# Mutating a nanobody against a helix-turn-helix domain protein

The target was a helix-turn-helix domain protein from Desulfovibrionaceae, or possibly one domain of it: MKRDGNKIRAWMVERRISVSDVARSAGISRSMVSETIHGRRNNRKALRALIEVGCPEKLLSLPEDLQGQQAA

The starting binder was a nanobody (VHH): EVQLVESGGGLVQPGGSLRLSCAASGFTFRIYYMSWVRQAPGKGLEWIGRILNPDDIKYNPSLKSLVTISRDNSKNTLYLQMNSLRAEDTATYYCARVTPRSRPFDGIWGQGTTVTVSS

The two are predicted to dock like this:
Amino acid sequence: MKRDGNKIRAWMVERRISVSDVARSAGISRSMVSETIHGRRNNRKALRALIEVGCPEKLLSLPEDLQGQQAA
Amino acid sequence: EVQLVESGGGLVQPGGSLRLSCAASGFTFRIYYMSWVRQAPGKGLEWIGRILNPDDIKYNPSLKSLVTISRDNSKNTLYLQMNSLRAEDTATYYCARVTPRSRPFDGIWGQGTTVTVSS
Repeated sequence: MKRDGNKIRAWMVERRISVSDVARSAGISRSMVSETIHGRRNNRKALRALIEVGCPEKLLSLPEDLQGQQAA
Repeated sequence: EVQLVESGGGLVQPGGSLRLSCAASGFTFRIYYMSWVRQAPGKGLEWIGRILNPDDIKYNPSLKSLVTISRDNSKNTLYLQMNSLRAEDTATYYCARVTPRSRPFDGIWGQGTTVTVSS
């Protein structure tokens, strides 16, 4: 399932979270964040930053290594 | 460097009210979940609640009638309002930066501020 960049950006707008906020949090460029949001890349730092600020995981189509873990 | 500094603790009489503050620095405060936890002397940790924004606050059901969590993003400050305080509310109160995946006591914590409810 591909990442729906439009739904992610809509969620970010509602939360007043900019691409720059995510880039700063993740320590990467804004372009890398944008490309990850739109599914052209799977930058783990960008995806983790989105998870940390509460982006619904269902919107992110996470790589297996970032999917939520079962309770130990 | 992420830093959280609690303040506003002290001695208060039973029935009184108190507002604790948590000053945040070193990160973009407004986009992170924040939490309050307390620990009474000789007891375990008790989760109080967490907040993202005014429309997304959760409380420990046992404490919901006693506390109000708020934040002021323009001041990078988290607040805990406590009312009708009793001796059992004597504890060290901690703020924490948390994530949606955090267990109740995970996160980056401040050093705590101590509240003593006594005559």

Residues are numbered sequentially along each chain, without an antibody numbering scheme. Nothing was measured: every binding outcome was inferred from predicted structures.

The target site combined charged residues (R15, D21, R24, E52, E57) with nonpolar ones (I17, I51, V53). In the binder's CDR1 loop, R30 paired with target D21, I31 lay against I17 and V53, and Y32 hydrogen-bonded to S25. In CDR2, L52 rested on target R15. In CDR3, T99 and P100 met target E52 and G54, while R101 reached I51, E57 and L66.

## Design 1: I31V

The CDR1 mutation I31V decreased predicted affinity, so the start remained the running best. Isoleucine had packed against target I17 and V53, whereas the valine variant could not be placed reliably. Valine is one carbon smaller and may have left this nonpolar patch underfilled.

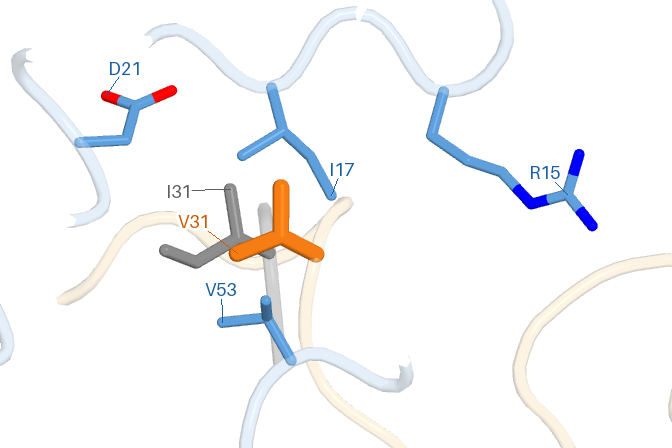
I31V is shown with the old side chain in gray, the new one in orange, and target R15, I17, D21 and V53 in blue. These views use one predicted model apiece and draw its polar contacts as dashes; a bond that most other predictions lack is treated as absent in the text.

## Design 2: Y33I and P54G

Together, Y33I in CDR1 and P54G in CDR2 increased predicted affinity, and both were carried forward. Tyrosine had only grazed target E52, V53 and G54, while isoleucine settled against V53, a suitably nonpolar partner. Position 54 made no lasting contact either way, though glycine may have loosened the loop. Neither mutation was tested alone, so the credit cannot be assigned.

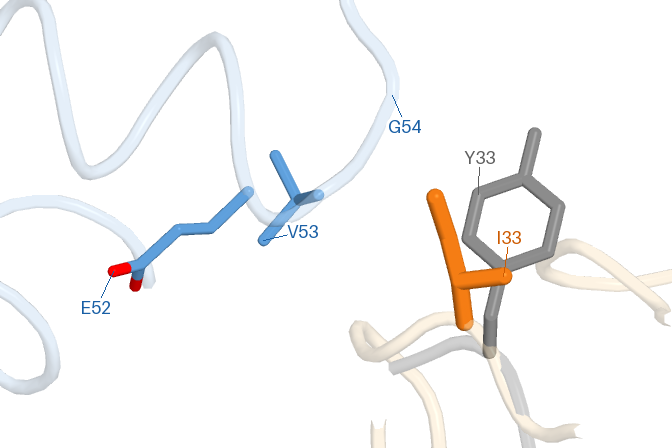
Y33I is shown beside target E52, V53 and G54.

## Design 3: R103E

With R103E in CDR3, predicted affinity stayed about the same, and R103 was retained. Neither side chain engaged the target consistently, which may explain why reversing the charge mattered so little.

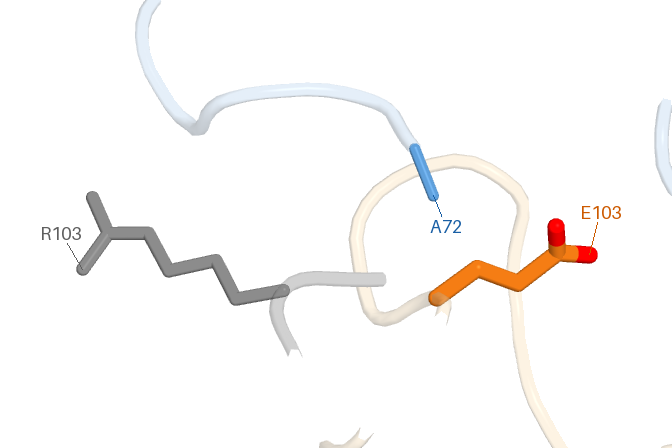
R103E is shown with target A72, the old binder laid onto the new pose.

## Design 4: T28I

T28I in CDR1 increased predicted affinity and joined the running best. Threonine had merely brushed target R24, but isoleucine packed against both D21 and R24. Charged side chains also contain nonpolar carbons, and isoleucine probably covered these better.

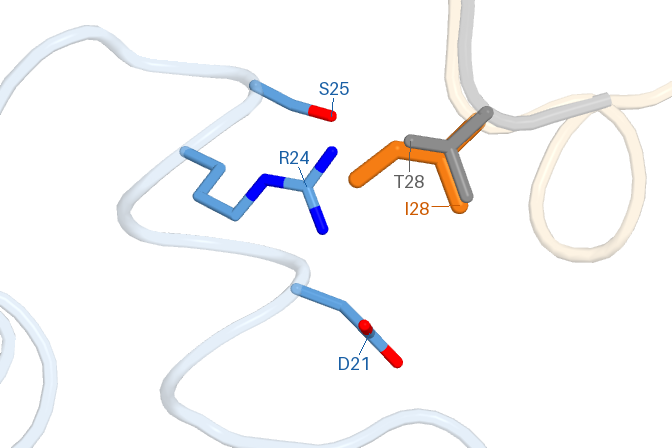
T28I appears next to target D21, R24 and S25.

## Design 5: I31Y

I31Y brought a large decrease in predicted affinity and was discarded. In the running best, I31 touched target I17, D21 and V53. With tyrosine, no convincing binding arrangement emerged, suggesting that its ring was too bulky for this spot.

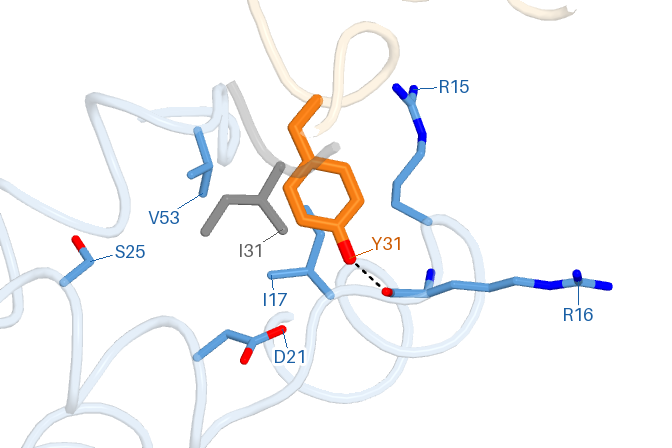
I31Y is shown among target residues including I17, D21 and V53.

## Design 6: R101L

After R101L in CDR3, predicted affinity decreased sharply, so arginine stayed. It had packed against target I51, formed a salt bridge with E57 and hydrogen-bonded to the L66 backbone. Leucine touched I51 and E57 but could make neither polar bond. Extra packing by binder Y32, I33 and P100 apparently did not compensate.

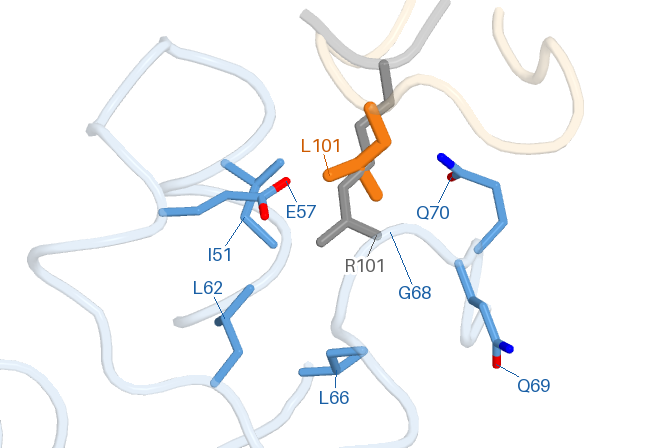
R101L is shown with target residues including I51, E57 and L66.

## Design 7: T99N

The CDR3 mutation T99N left predicted affinity essentially unchanged and was not adopted. Threonine had rested against target E52, whereas asparagine only skimmed E52 and A71. Binder Y32 gained a contact with E52, perhaps offsetting the loss.

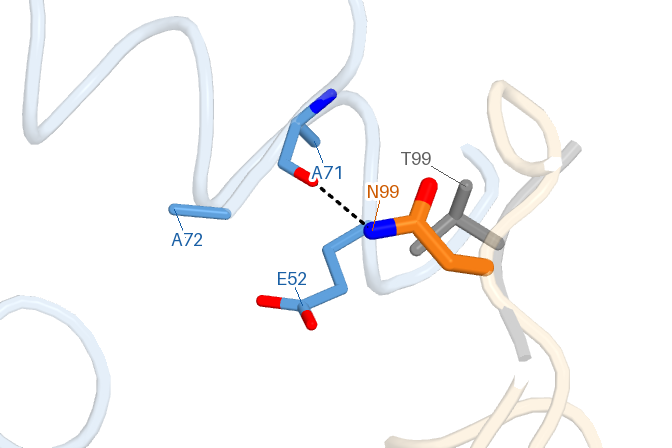
T99N appears beside target E52, A71 and A72.

## Design 8: R30E and N53Q

Pairing R30E in CDR1 with N53Q in CDR2 decreased predicted affinity, and neither was kept. Position 30 lost its salt bridge to target D21 and its hydrogen bond to the R16 backbone. Position 53 traded a hydrogen bond with the target R15 backbone for one with the V53 backbone and packed against R15 and I17, while binder Y32 gained contact with target E52. Placing an acid near D21 was a plausible cause of the decrease, but R30E was not tested alone.

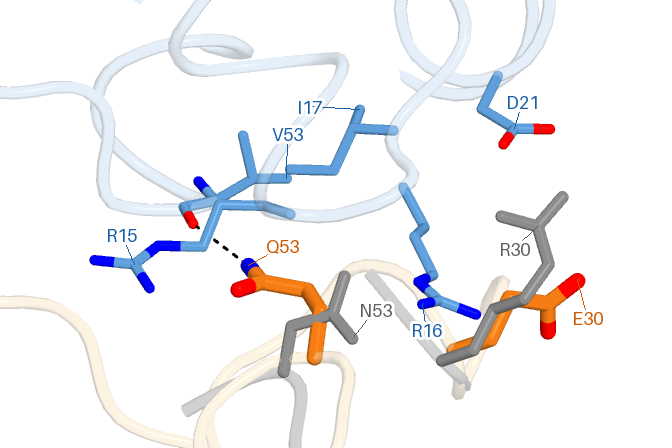
N53Q and R30E are shown with target R15, R16, I17, D21 and V53.

## Design 9: I31R

I31R greatly decreased predicted affinity, leaving the running best as it was. Isoleucine's packing against target I17, D21 and V53 gave way to an uncertain complex. Although arginine could in principle pair with D21, a long, charged side chain probably suited this largely nonpolar patch poorly.

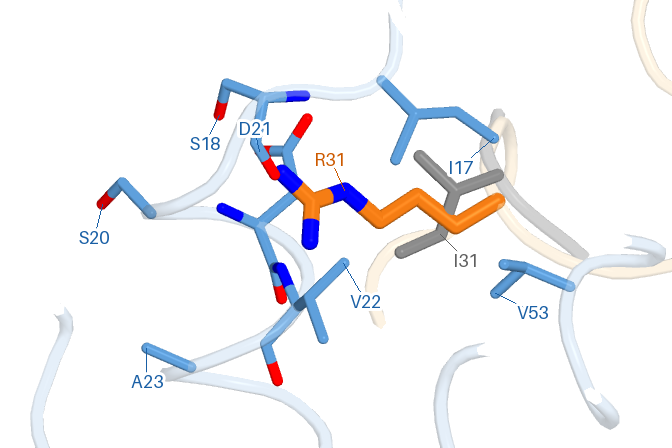
The I31R variant is laid onto the earlier design's pose, with target residues including I17, D21 and V53.

## Design 10: Y32P

Y32P in CDR1 was set aside after a steep decrease in predicted affinity. Tyrosine had hydrogen-bonded to target S25 and leaned on V53, and the proline variant had no dependable placement. Proline removes the aromatic ring and restricts the backbone, so it may also have distorted the loop.

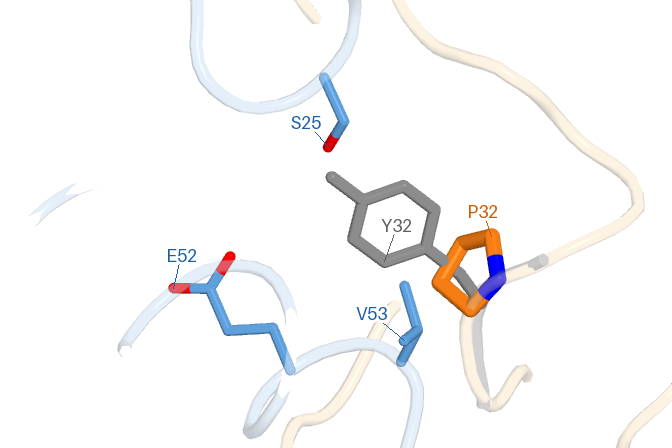
Y32P is shown near target S25, E52 and V53.

## Design 11: L52D

L52D in CDR2 produced a large increase in predicted affinity and was carried forward. In the running best, leucine had made only glancing contact with target R15. Aspartate formed a salt bridge with it, and this charge pairing probably drove the gain. Binder N53 also gained a hydrogen bond to R15, while binder R101 added packing and a backbone hydrogen bond with target Q69.

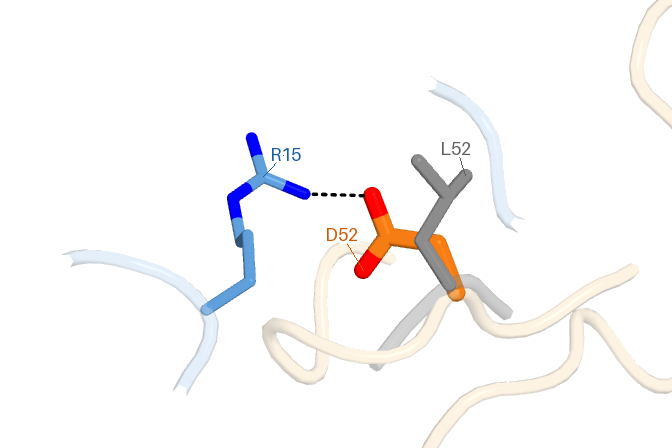
L52D is shown with target R15.

## Design 12: Y32P and T99D

When Y32P was combined with T99D, predicted affinity decreased greatly, and both were dropped. Y32 had packed against target V53 and T99 against target E52, but the variant could not be positioned with confidence. Y32P had already been damaging alone, so the effect of putting aspartate near E52 remained unresolved.

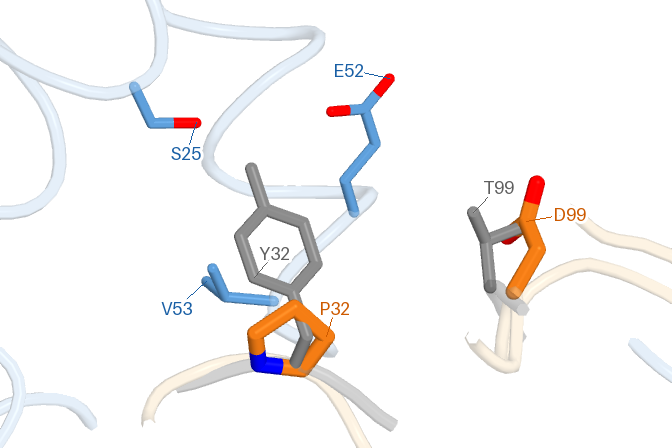
T99D and Y32P appear with target S25, E52 and V53.

## Design 13: R97E

R97E, at the base of CDR3, sharply decreased predicted affinity and was not kept. Neither residue held a stable target contact, yet binder P100 lost its packing against target G54, and binder R101 its packing against target Q69. The effect was presumably indirect, through altered loop shape or repulsion from target E52.

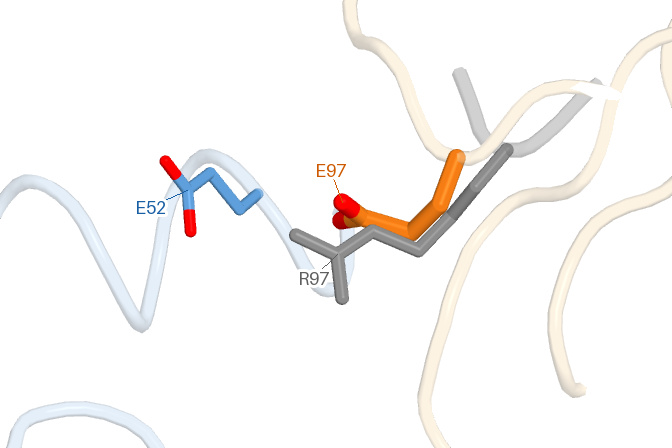
R97E is shown with target E52.

## Design 14: R97K

With R97K, predicted affinity held roughly level, and the running best kept arginine. Lysine likewise made no persistent target contact, though binder Y32 gained one with target E52. Set beside R97E, this suggested that charge mattered more here than exact shape.

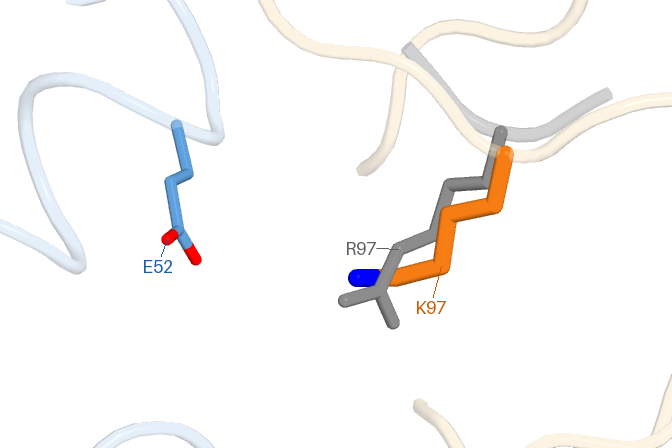
R97K is shown with target E52.

## Design 15: I28Y

I28Y led to a large decrease in predicted affinity, so isoleucine remained. Both side chains packed against target D21 and R24, and the contacts therefore did not explain the result. The larger ring may have fitted the helix surface less well.

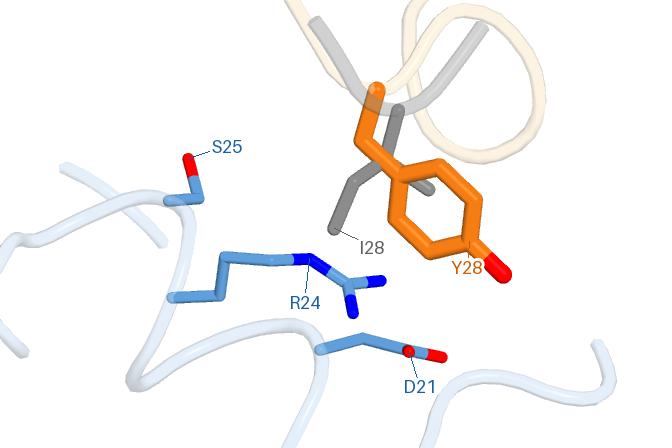
I28Y appears beside target D21, R24 and S25.

## Design 16: R103Y

R103Y made little difference to predicted affinity and was not adopted. By now R103 hydrogen-bonded to the backbone of target A71 and A72, and tyrosine lost both bonds. Binder R101 also lost its hydrogen bond to target Q69, while binder N53 gained packing against target R15. Bonds to this possibly mobile end of the target chain seemed to contribute little.

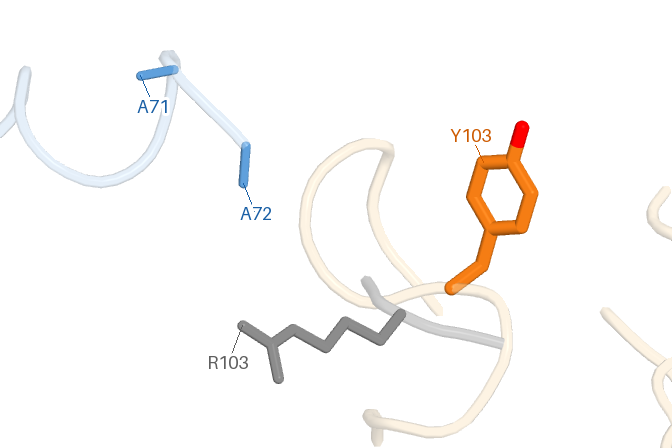
R103Y is shown near target A71 and A72.

## Design 17: N53E and T99N

The combination of N53E and T99N strongly decreased predicted affinity and was rejected. N53 had hydrogen-bonded to target R15 and the V53 backbone, whereas glutamate only packed against R15 and I17. N99 made scant contact with target E52, and binder P100 and R101 lost their contacts with target G54 and Q69, respectively. Because T99N alone had been neutral, N53E was the likelier cause, although that test used an earlier running best.

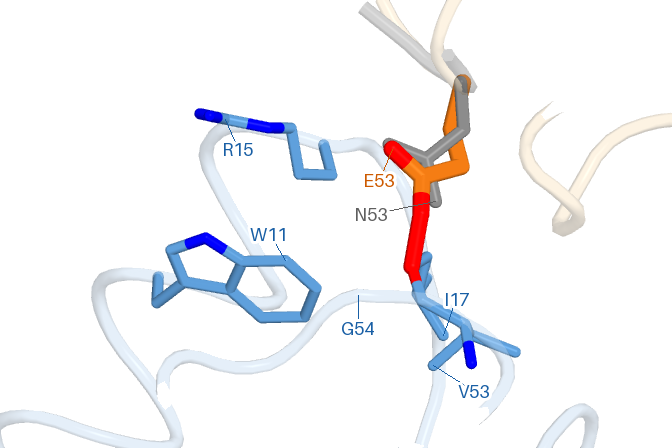
N53E is shown with target W11, R15, I17, V53 and G54.

## The final design

The best overall was design 11, which carried T28I, Y33I, L52D and P54G. Its interface was confidently modelled, and its predicted affinity was far above that of the start.

Its sequence was: EVQLVESGGGLVQPGGSLRLSCAASGFIFRIYIMSWVRQAPGKGLEWIGRIDNGDDIKYNPSLKSLVTISRDNSKNTLYLQMNSLRAEDTATYYCARVTPRSRPFDGIWGQGTTVTVSS

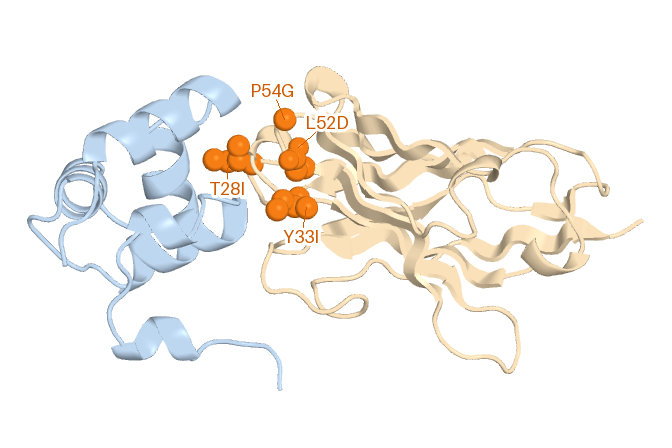
The final complex is shown with the target in pale blue, the binder in pale orange and side chains that differ from the start as orange spheres.

## What this target wants from a binder

The predictions favored branched nonpolar side chains in CDR1: isoleucine at 28 against target D21 and R24, and at 31 against target I17, D21 and V53. Binder Y32 and I33 could also pack against V53, although I33 was only tested together with P54G.

Around this packing, they favored complementary charges, with binder D52 facing target R15, binder R101 facing target E57 and, less certainly, binder R30 facing target D21. A hydrogen-bonding asparagine at binder position 53 and a positive residue at 97 also appeared useful. Position 103 was tolerant, and 99 accepted asparagine as a single mutation.

The predictions argued against valine, tyrosine or arginine at 31, tyrosine at 28, proline at 32, leucine at 101, and glutamate at 97 and probably at 30 and 53.